Interviewer: Which surface of the target does this antibody cover?

Designer: A mostly helical face of a Gag protein from Dreissena polymorpha, where exposed phenylalanines lie among glutamines and positively charged side chains. All structures and binding outcomes here come from computation, not experiment.

Interviewer: The target, possibly one domain of the protein, is: MERRFGSKELPETSRAKFQQATQQPGETLEDWADRVSTLATPAFRDLPDQFGQREAVSKFCQFCIDREAGKHVCFERPRTIQQAVDLVRHHQYVTQVVDGKKAKNMIKK

The starting antibody Fv is: VH: QVQLQESGPGLVKPSQTLSLTCSFSGFSGSFSDVDAGWIRQPSGKGLEWLAHIFEEDLKFYNPSLKSRLTISKDTSKNQVSLKITSVTAADTAVYFCARSEGFEGSYGSWGQGTLVTVSS VL: DIQMTQSTSSLSASVGDRVTITCRASQSVGFSLNWYQQKPGKAVKLLIYWTDELQSGVPSRFSGSGSGTDYTLTISSLQQEDFATYFCQQSQSLPFTFGQGTKLEIK

Predicted complex (target, then binder):
Amino acid sequence: MERRFGSKELPETSRAKFQQATQQPGETLEDWADRVSTLATPAFRDLPDQFGQREAVSKFCQFCIDREAGKHVCFERPRTIQQAVDLVRHHQYVTQVVDGKKAKNMIKK
Amino acid sequence: QVQLQESGPGLVKPSQTLSLTCSFSGFSGSFSDVDAGWIRQPSGKGLEWLAHIFEEDLKFYNPSLKSRLTISKDTSKNQVSLKITSVTAADTAVYFCARSEGFEGSYGSWGQGTLVTVSS
Amino acid sequence: DIQMTQSTSSLSASVGDRVTITCRASQSVGFSLNWYQQKPGKAVKLLIYWTDELQSGVPSRFSGSGSGTDYTLTISSLQQEDFATYFCQQSQSLPFTFGQGTKLEIK
């Protein structure tokens, strides 16, 4: 909202930054989500808000360091980036508990 | 099982407007939720994405043809249409419509294609 | 625009062969990589979506994988009906783009 008066970047530069972004080592899910949202605003400012939101959710899910959790959450079709964060965190928790209890057994996807 | 059928003019003269229609059947739910695109293939060549419509207010076009393309959805007729203005011989191709299912841009159902020839 | 490159335009093989078709993206497309089969006079058929998900009704001899910007389609034991042209396509960024196609022919 207030960020609309920040930097004057060309649309191609903003979209390129968004397209190249991935969750970095040490970046929390919340910080990654915030950065995705911040990058998406200028990248899609000439498009409907709902499209930018869908692109942000997709970017967040697909480019988590935990690629399995991210892919799983994409299939659940979250509507908001916060829902996506919550779902990735939940998937990570469930996976950690299951792996800890069944360390010698294969875990089926 | 969704079925798509393209309808087009077959032959169009240069500088005219090419109009294509895709009729949908066999889908579940509301047609307003159907996402669709148009793809073309010149003879002996690859596939070229032309346009995609998500909802009536959210349409996207291949930038190389953007000023000449119009995609629309008619929910009362279960149809998606494409218009290409100012056609030339380079627009001669088989034109496909396709439905995006699940993830956007994954075209799970395609029509058989309709050949359009641009010739004087 | 993201360019999709299929370096092999034509490939000859025999029934029963294991066939691998490759596709390279000019930048990361994440999981949003799809594979299509085209036969003359027929509707294009989606085989694999999202890198490695098998489309309903597609035989299990088809599989997909991806690492970095490199993606592959594998047919584990080629059947007579598999002779066709295969296209990769990215759906991560608009405009959606296709590879040039790889035609699989009878040896």
């Amino acid at each position: 909202m207030e960020r609309r008066f920040g930097s004057k970047e060309l649309p191609e530069t903003s979209r390129a930054k968004f397209q190249q972004a991935t969750q970095q080592p040490g970046e929390t899910l919340e910080d990654w989500a915030d950065r995705v949202s911040t990058l998406a605003t200028p990248a899609f400012r000439d498009l409907p808000d709902q499209f930018g939101q869908r692109e942000a959710v997709s970017k967040f899910c697909q480019f988590c360091i935990d690629r399995e959790a991210g892919k799983h959450v994409c299939f659940e079709r979250p509507r908001t980036i916060q829902q996506a964060v919550d779902l990735v965190r939940h998937h990570q928790y469930v996976t950690q508990v299951v792996d800890g209890k069944k360390a010698k057994n294969m875990i089926k996807k | 099982q969704v079925q798509l059928q393209e309808s087009g003019p077959g032959l169009v003269k240069p500088s005219q407007t090419l109009s294509l229609t895709c009729s949908f059947s066999g889908f579940s739910g509301s047609f307003s939720d159907v996402d669709a695109g148009w793809i073309r293939q010149p003879s002996g060549k690859g596939l070229e994405w032309l346009a995609h419509i998500f909802e009536e207010d959210l349409k996207f076009y291949n930038p190389s043809l953007k000023s000449r393309l119009t995609i629309s959805k008619d929910t009362s007729k279960n149809q998606v249409s494409l218009k290409i203005t100012s056609v030339t011989a380079a627009d001669t191709a088989v034109y496909f419509c396709a439905r995006s299912e699940g993830f956007e841009g994954s075209y799970g159902s395609w029509g058989q294609g309709t050949l359009v020839t641009v010739s004087s | 625009d993201i360019q999709m490159t299929q370096s092999t335009s034509s490939l000859s093989a025999s029934v029963g062969d294991r066939v691998t078709i490759t596709c390279r993206a000019s930048q990361s497309v994440g999981f949003s990589l799809n594979w299509y089969q085209q036969k003359p006079g027929k509707a294009v058929k989606l085989l694999i979506y999202w890198t490695d998900e098998l489309q309903s009704g597609v035989p299990s001899r088809f599989s997909g994988s991806g690492s970095g910007t490199d993606y592959t389609l594998t047919i584990s034991s080629l059947q007579q009906e598999d002779f066709a042209t295969y296209f990769c396509q990215q759906s991560q960024s608009l405009p959606f783009t296709f590879g040039q196609g790889t035609k699989l022919e009878i040896k």

Numbering runs sequentially along each chain. What does heavy-chain F60A do?

Designer: Heavy-chain Phe60, in CDR-H2, rests against target Leu47 and Phe51. With alanine, predicted binding is much weaker. No reliable pose emerges, but a methyl group probably cannot cover this hydrophobic patch as the ring does.

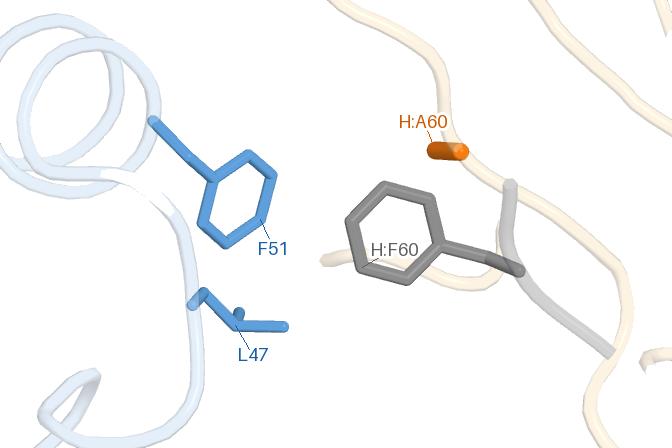
Heavy-chain F60A beside target Leu47 and Phe51, with the old side chain gray, the new one orange and target residues blue. These views use one predicted model apiece and draw its polar contacts as dashes; only those that persist from model to model count as bonds in the text.

Interviewer: What about light-chain Q92F?

Designer: Light-chain Gln92, in CDR-L3, hydrogen-bonds to target Gln62. Predicted affinity is far lower with phenylalanine, and the binding geometry is uncertain. The ring cannot make that bond and may be too bulky for the site.

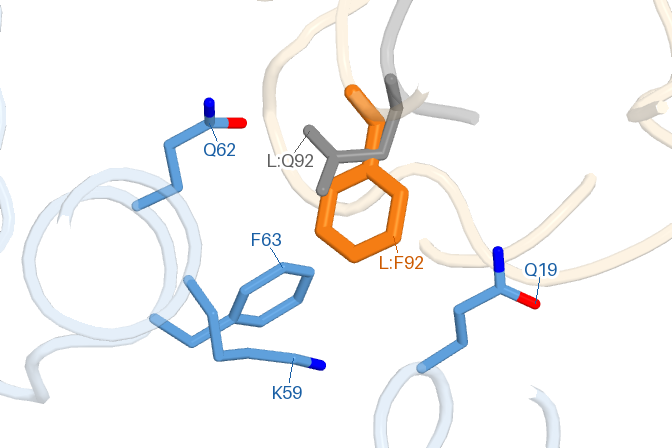
Light-chain Q92F with target Gln19, Lys59, Gln62 and Phe63.

Interviewer: And light-chain F31Q?

Designer: Light-chain Phe31, in CDR-L1, lies against target Arg67 and Lys71 and has a backbone hydrogen bond with target Gln62. This design is predicted to bind much more weakly. It has no dependable pose, though glutamine plausibly covers those long side chains less well than an aromatic face.

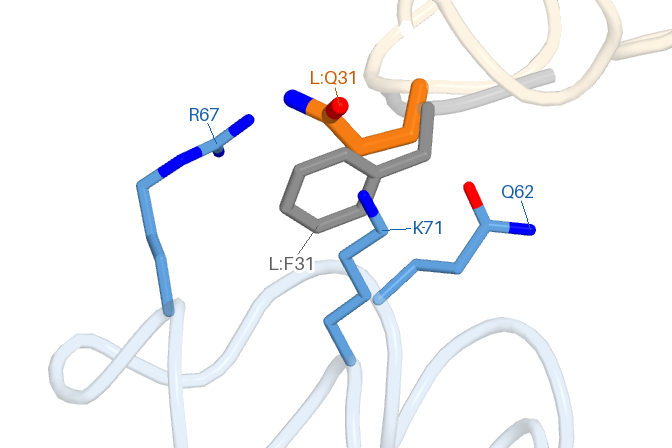
Light-chain F31Q laid onto the earlier pose, with target Gln62, Arg67 and Lys71.

Interviewer: How does heavy-chain F103I fare together with light-chain S28F?

Designer: Heavy-chain Phe103, in CDR-H3, contacts target Cys74 and Phe75, while light-chain Ser28, in CDR-L1, grazes target Phe63. The predicted effect is negative, so the starting design remains the incumbent.

The isoleucine keeps only Phe75, and the new phenylalanine meets target Gln20 and Phe63. The antibody shifts, gaining salt bridges from heavy-chain Asp35 to target Arg54 and Arg77, but losing heavy-chain Phe60's contact with target Leu47 and light-chain Phe31's bond to target Gln62. Either substitution could be responsible.

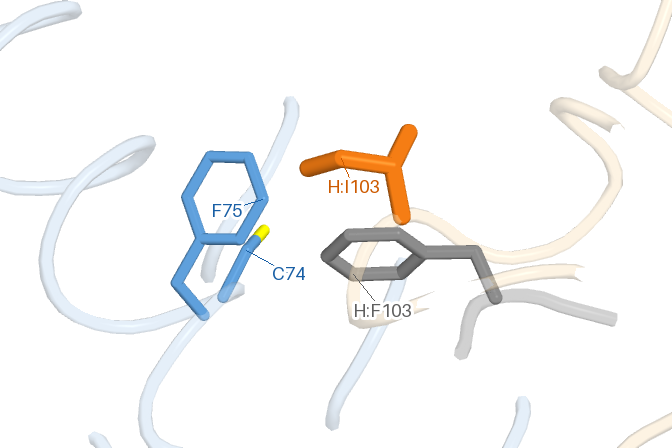
Heavy-chain F103I with target Cys74 and Phe75.

Interviewer: What happens with heavy-chain L58W?

Designer: Heavy-chain Leu58, in CDR-H2, touches target Pro48 and Phe51. Predicted affinity is higher with tryptophan, and this design becomes the incumbent. The indole keeps both contacts and reaches target Gln50 and Arg54, while heavy-chain Glu56 gains a salt bridge to that arginine. The broader ring probably covers surface that leucine leaves open.

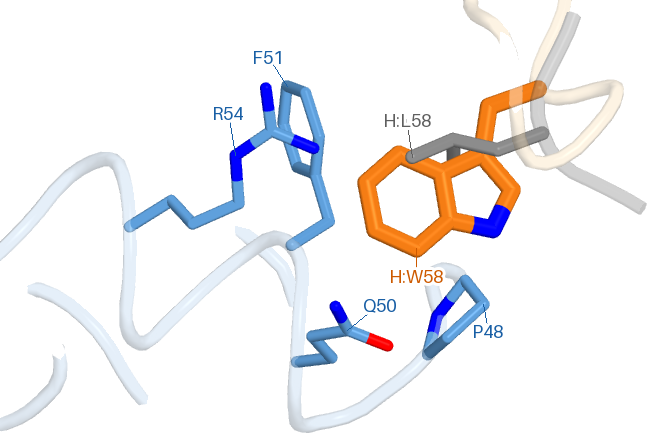
Heavy-chain L58W with target Pro48, Gln50, Phe51 and Arg54.

Interviewer: And light-chain S32Y on that background?

Designer: Light-chain Ser32, in CDR-L1, holds target Gln62 through backbone and side-chain hydrogen bonds. Tyrosine is predicted to diminish binding sharply. No trustworthy pose results, and I infer that a large ring does not fit where serine's short hydroxyl does.

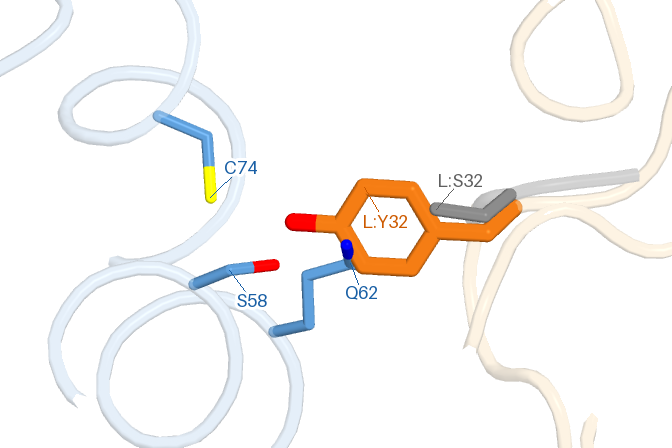
Light-chain S32Y laid onto the earlier pose, with target Ser58, Gln62 and Cys74.

Interviewer: What does light-chain G30Y do?

Designer: Light-chain Gly30, in the same loop, only brushes target Gln62, Phe63 and Arg67. Predicted binding is weaker than the incumbent's. The tyrosine settles against target Gln19 and Gln20 in a shifted pose. Heavy-chain Asp35 gains salt bridges, but light-chain Phe31 loses its bond to target Gln62 and its contact with Arg67. Making room for a side chain seems to unseat the loop.

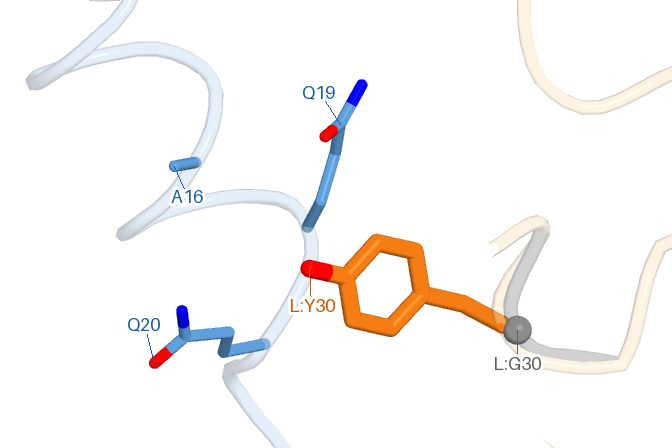
Light-chain G30Y with target Ala16, Gln19 and Gln20, the old binder laid onto the new pose.

Interviewer: What about heavy-chain D57G with light-chain W50A?

Designer: Heavy-chain Asp57, in CDR-H2, has no consistent target contact. Light-chain Trp50, in CDR-L2, touches target Gln62, Lys71, Cys74 and Phe75. The design is predicted to bind more tightly, and both substitutions carry forward.

The glycine also lacks a consistent contact, while the alanine keeps Phe75 and gains a backbone hydrogen bond with Lys71. Removing the indole may let CDR-L2 sit closer, or glycine may relax the acidic CDR-H2 loop. Neither substitution can be credited alone.

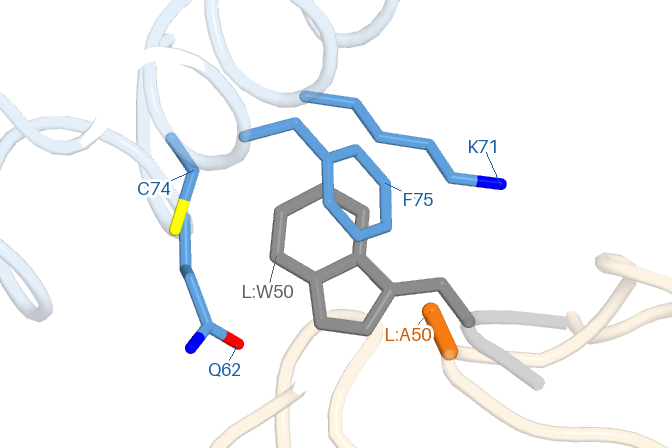
Light-chain W50A with target Gln62, Lys71, Cys74 and Phe75.

Interviewer: How does light-chain S32A/L94F compare?

Designer: Light-chain Ser32 bonds to target Gln62, and light-chain Leu94, in CDR-L3, leans on target Phe51. Predicted affinity is much lower. Alanine retains the backbone bond but loses the side-chain one, phenylalanine still meets Phe51, and light-chain Ser93 loses its hydrogen bond to target Gln19. The lost polar contacts are a plausible cause, but the two substitutions' effects cannot be separated.

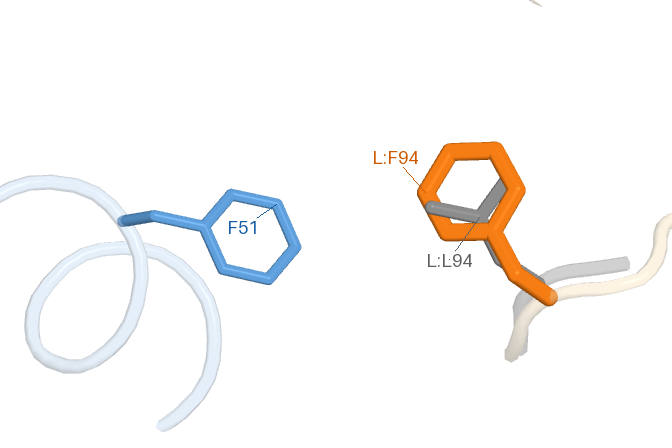
Light-chain L94F with target Phe51.

Interviewer: And light-chain E53Q?

Designer: Light-chain Glu53, in CDR-L2, lies against target Lys71 and Phe75, forming a salt bridge with the lysine. Predicted binding is essentially unchanged, and the incumbent stays. Glutamine keeps only Phe75, light-chain Tyr49 leaves that ring, and light-chain Ala50 loses its bond to Lys71. The contacts do not explain why these losses cost so little.

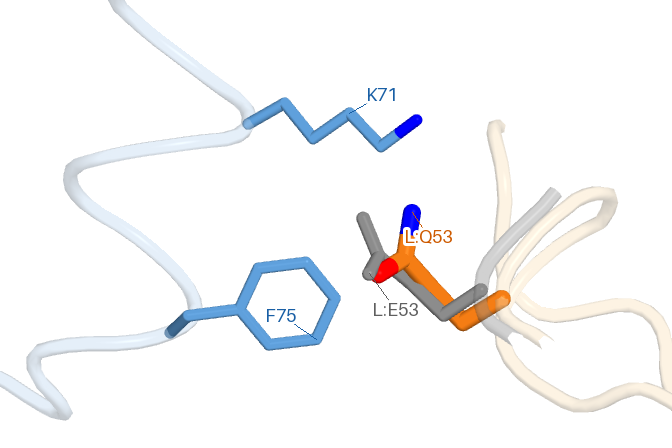
Light-chain E53Q with target Lys71 and Phe75.

Interviewer: What comes of light-chain G30M?

Designer: The glycine still skims target Gln62, Phe63 and Arg67. With methionine, the predicted effect is strongly negative, and the antibody cannot be placed reliably. Since flexible methionine and aromatic tyrosine both lose ground, this position may need glycine's small size or backbone freedom.

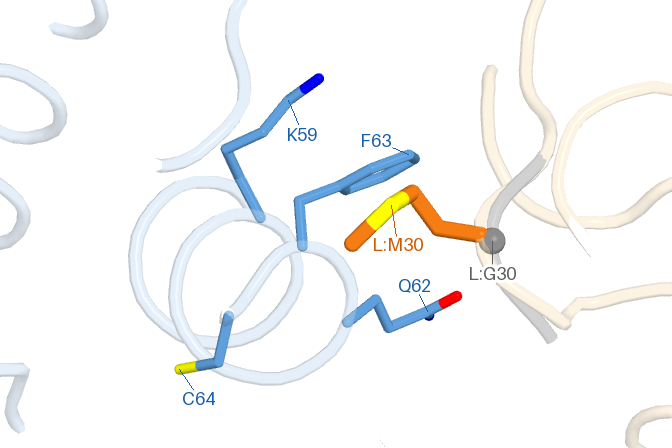
Light-chain G30M laid onto the earlier pose, with target Lys59, Gln62, Phe63 and Cys64.

Interviewer: What about light-chain A50R?

Designer: Light-chain Ala50 touches target Phe75 and has a backbone bond with target Lys71. Arginine is predicted to diminish binding greatly. Without a credible pose the reason is conjecture, but it would bring positive charge close to that lysine.

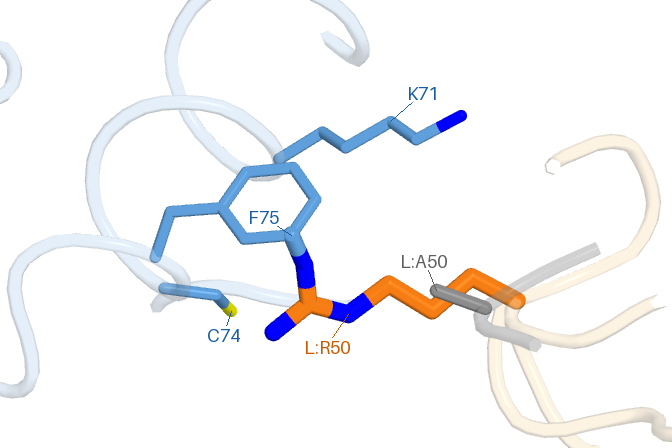
Light-chain A50R with target Lys71, Cys74 and Phe75.

Interviewer: And light-chain S32V?

Designer: The serine makes its backbone and side-chain bonds with target Gln62. The valine design is predicted to bind far more weakly. Both bonds vanish, leaving only a glancing contact. Together with the tyrosine and alanine designs, this suggests a need for both small size and a hydroxyl.

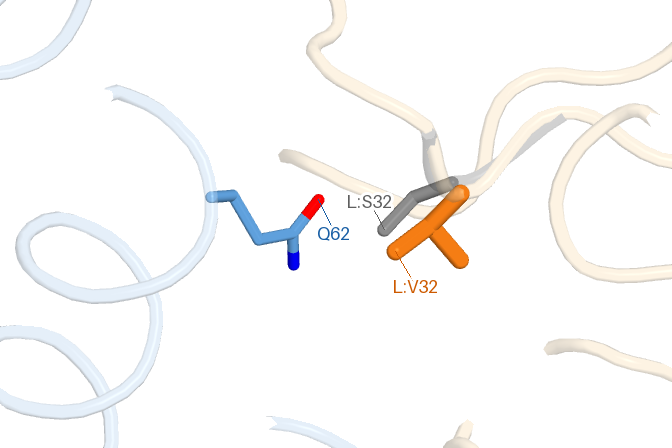
Light-chain S32V with target Gln62.

Interviewer: What does light-chain Q92L do?

Designer: In the incumbent, light-chain Gln92 rests on target Phe63, without its initial bond to target Gln62. Leucine is predicted to boost binding and is carried forward. It touches the same ring, so the likely gain is a better chemical match: a nonpolar side chain of similar size against an aromatic surface, without phenylalanine's bulk.

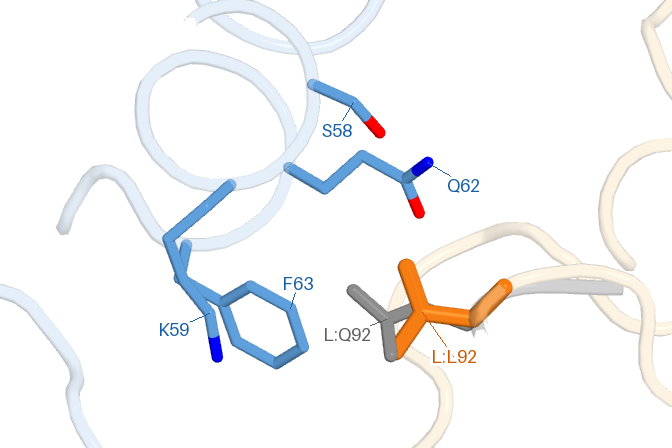
Light-chain Q92L with target Ser58, Lys59, Gln62 and Phe63.

Interviewer: How about heavy-chain F60Y with light-chain L92F?

Designer: Heavy-chain Phe60 covers target Leu47 and Phe51, and light-chain Leu92 meets target Phe63. Predicted binding is much weaker. The tyrosine has no stable target contact, although the new phenylalanine spreads over target Lys59, Gln62 and Phe63. Both may contribute, since removing the heavy-chain ring and introducing this light-chain ring are each unfavorable in earlier designs.

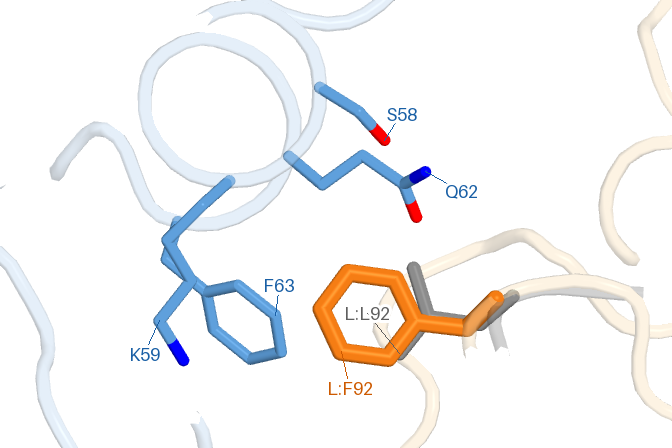
Light-chain L92F with target Ser58, Lys59, Gln62 and Phe63.

Interviewer: And heavy-chain W58S?

Designer: Heavy-chain Trp58 spans target Pro48, Gln50, Phe51 and Arg54. With serine, predicted affinity is far lower. It scarcely reaches Gln50, heavy-chain Glu56 loses its salt bridge to Arg54, and heavy-chain Phe60 leaves target Leu47. New salt bridges to target Arg77 and Arg79 do not compensate. The trend from serine through leucine to tryptophan suggests that broad nonpolar coverage matters here.

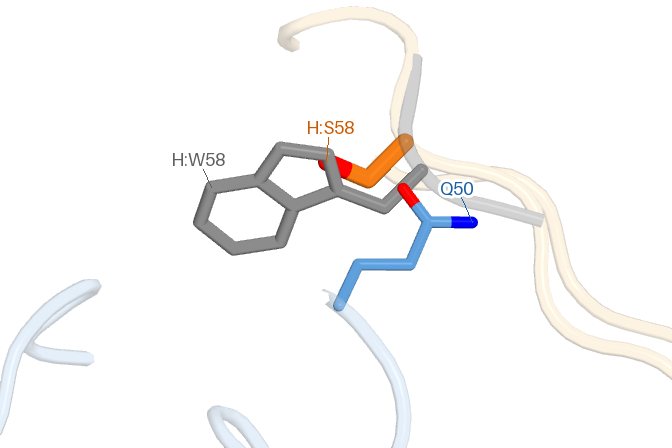
Heavy-chain W58S with target Gln50, the old binder laid onto the new pose.

Interviewer: Which design comes out best overall?

Designer: The one with heavy-chain D57G/L58W and light-chain W50A/Q92L. Its predicted binding is much stronger than the starting design's, and its interface is modelled with confidence.

Its sequence is: VH: QVQLQESGPGLVKPSQTLSLTCSFSGFSGSFSDVDAGWIRQPSGKGLEWLAHIFEEGWKFYNPSLKSRLTISKDTSKNQVSLKITSVTAADTAVYFCARSEGFEGSYGSWGQGTLVTVSS VL: DIQMTQSTSSLSASVGDRVTITCRASQSVGFSLNWYQQKPGKAVKLLIYATDELQSGVPSRFSGSGSGTDYTLTISSLQQEDFATYFCQQSLSLPFTFGQGTKLEIK

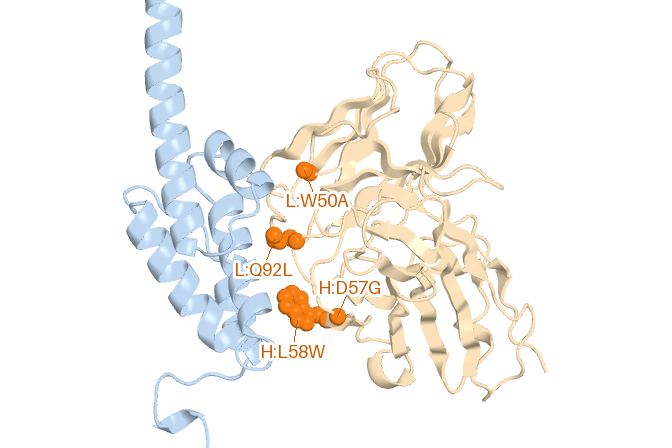
The final complex, with the target pale blue, the binder pale orange and side chains that differ from the start as orange spheres.

Interviewer: So what does this target want from a binder?

Designer: The predictions favor aromatic coverage around target Phe51, with tryptophan at heavy-chain 58 and phenylalanine at heavy-chain 60. Around target Gln62, they favor keeping light-chain Gly30, Phe31 and Ser32: no side chain, a ring and a small hydroxyl. Target Phe63 is best matched by a medium-sized hydrophobic residue, leucine, at light-chain 92.

Near target Lys71 and Phe75, alanine suits light-chain 50, though its predicted benefit is seen only alongside heavy-chain Gly57. Acidic residues pair with target Arg54 and Lys71, but the charge on light-chain Glu53 appears dispensable.

The predictions argue against shrinking the two CDR-H2 aromatics, adding bulk at light-chain 30 or 32, and placing arginine at light-chain 50 or phenylalanine at light-chain 92. Extra salt bridges elsewhere do not rescue predicted binding in the designs that disturb these central contacts.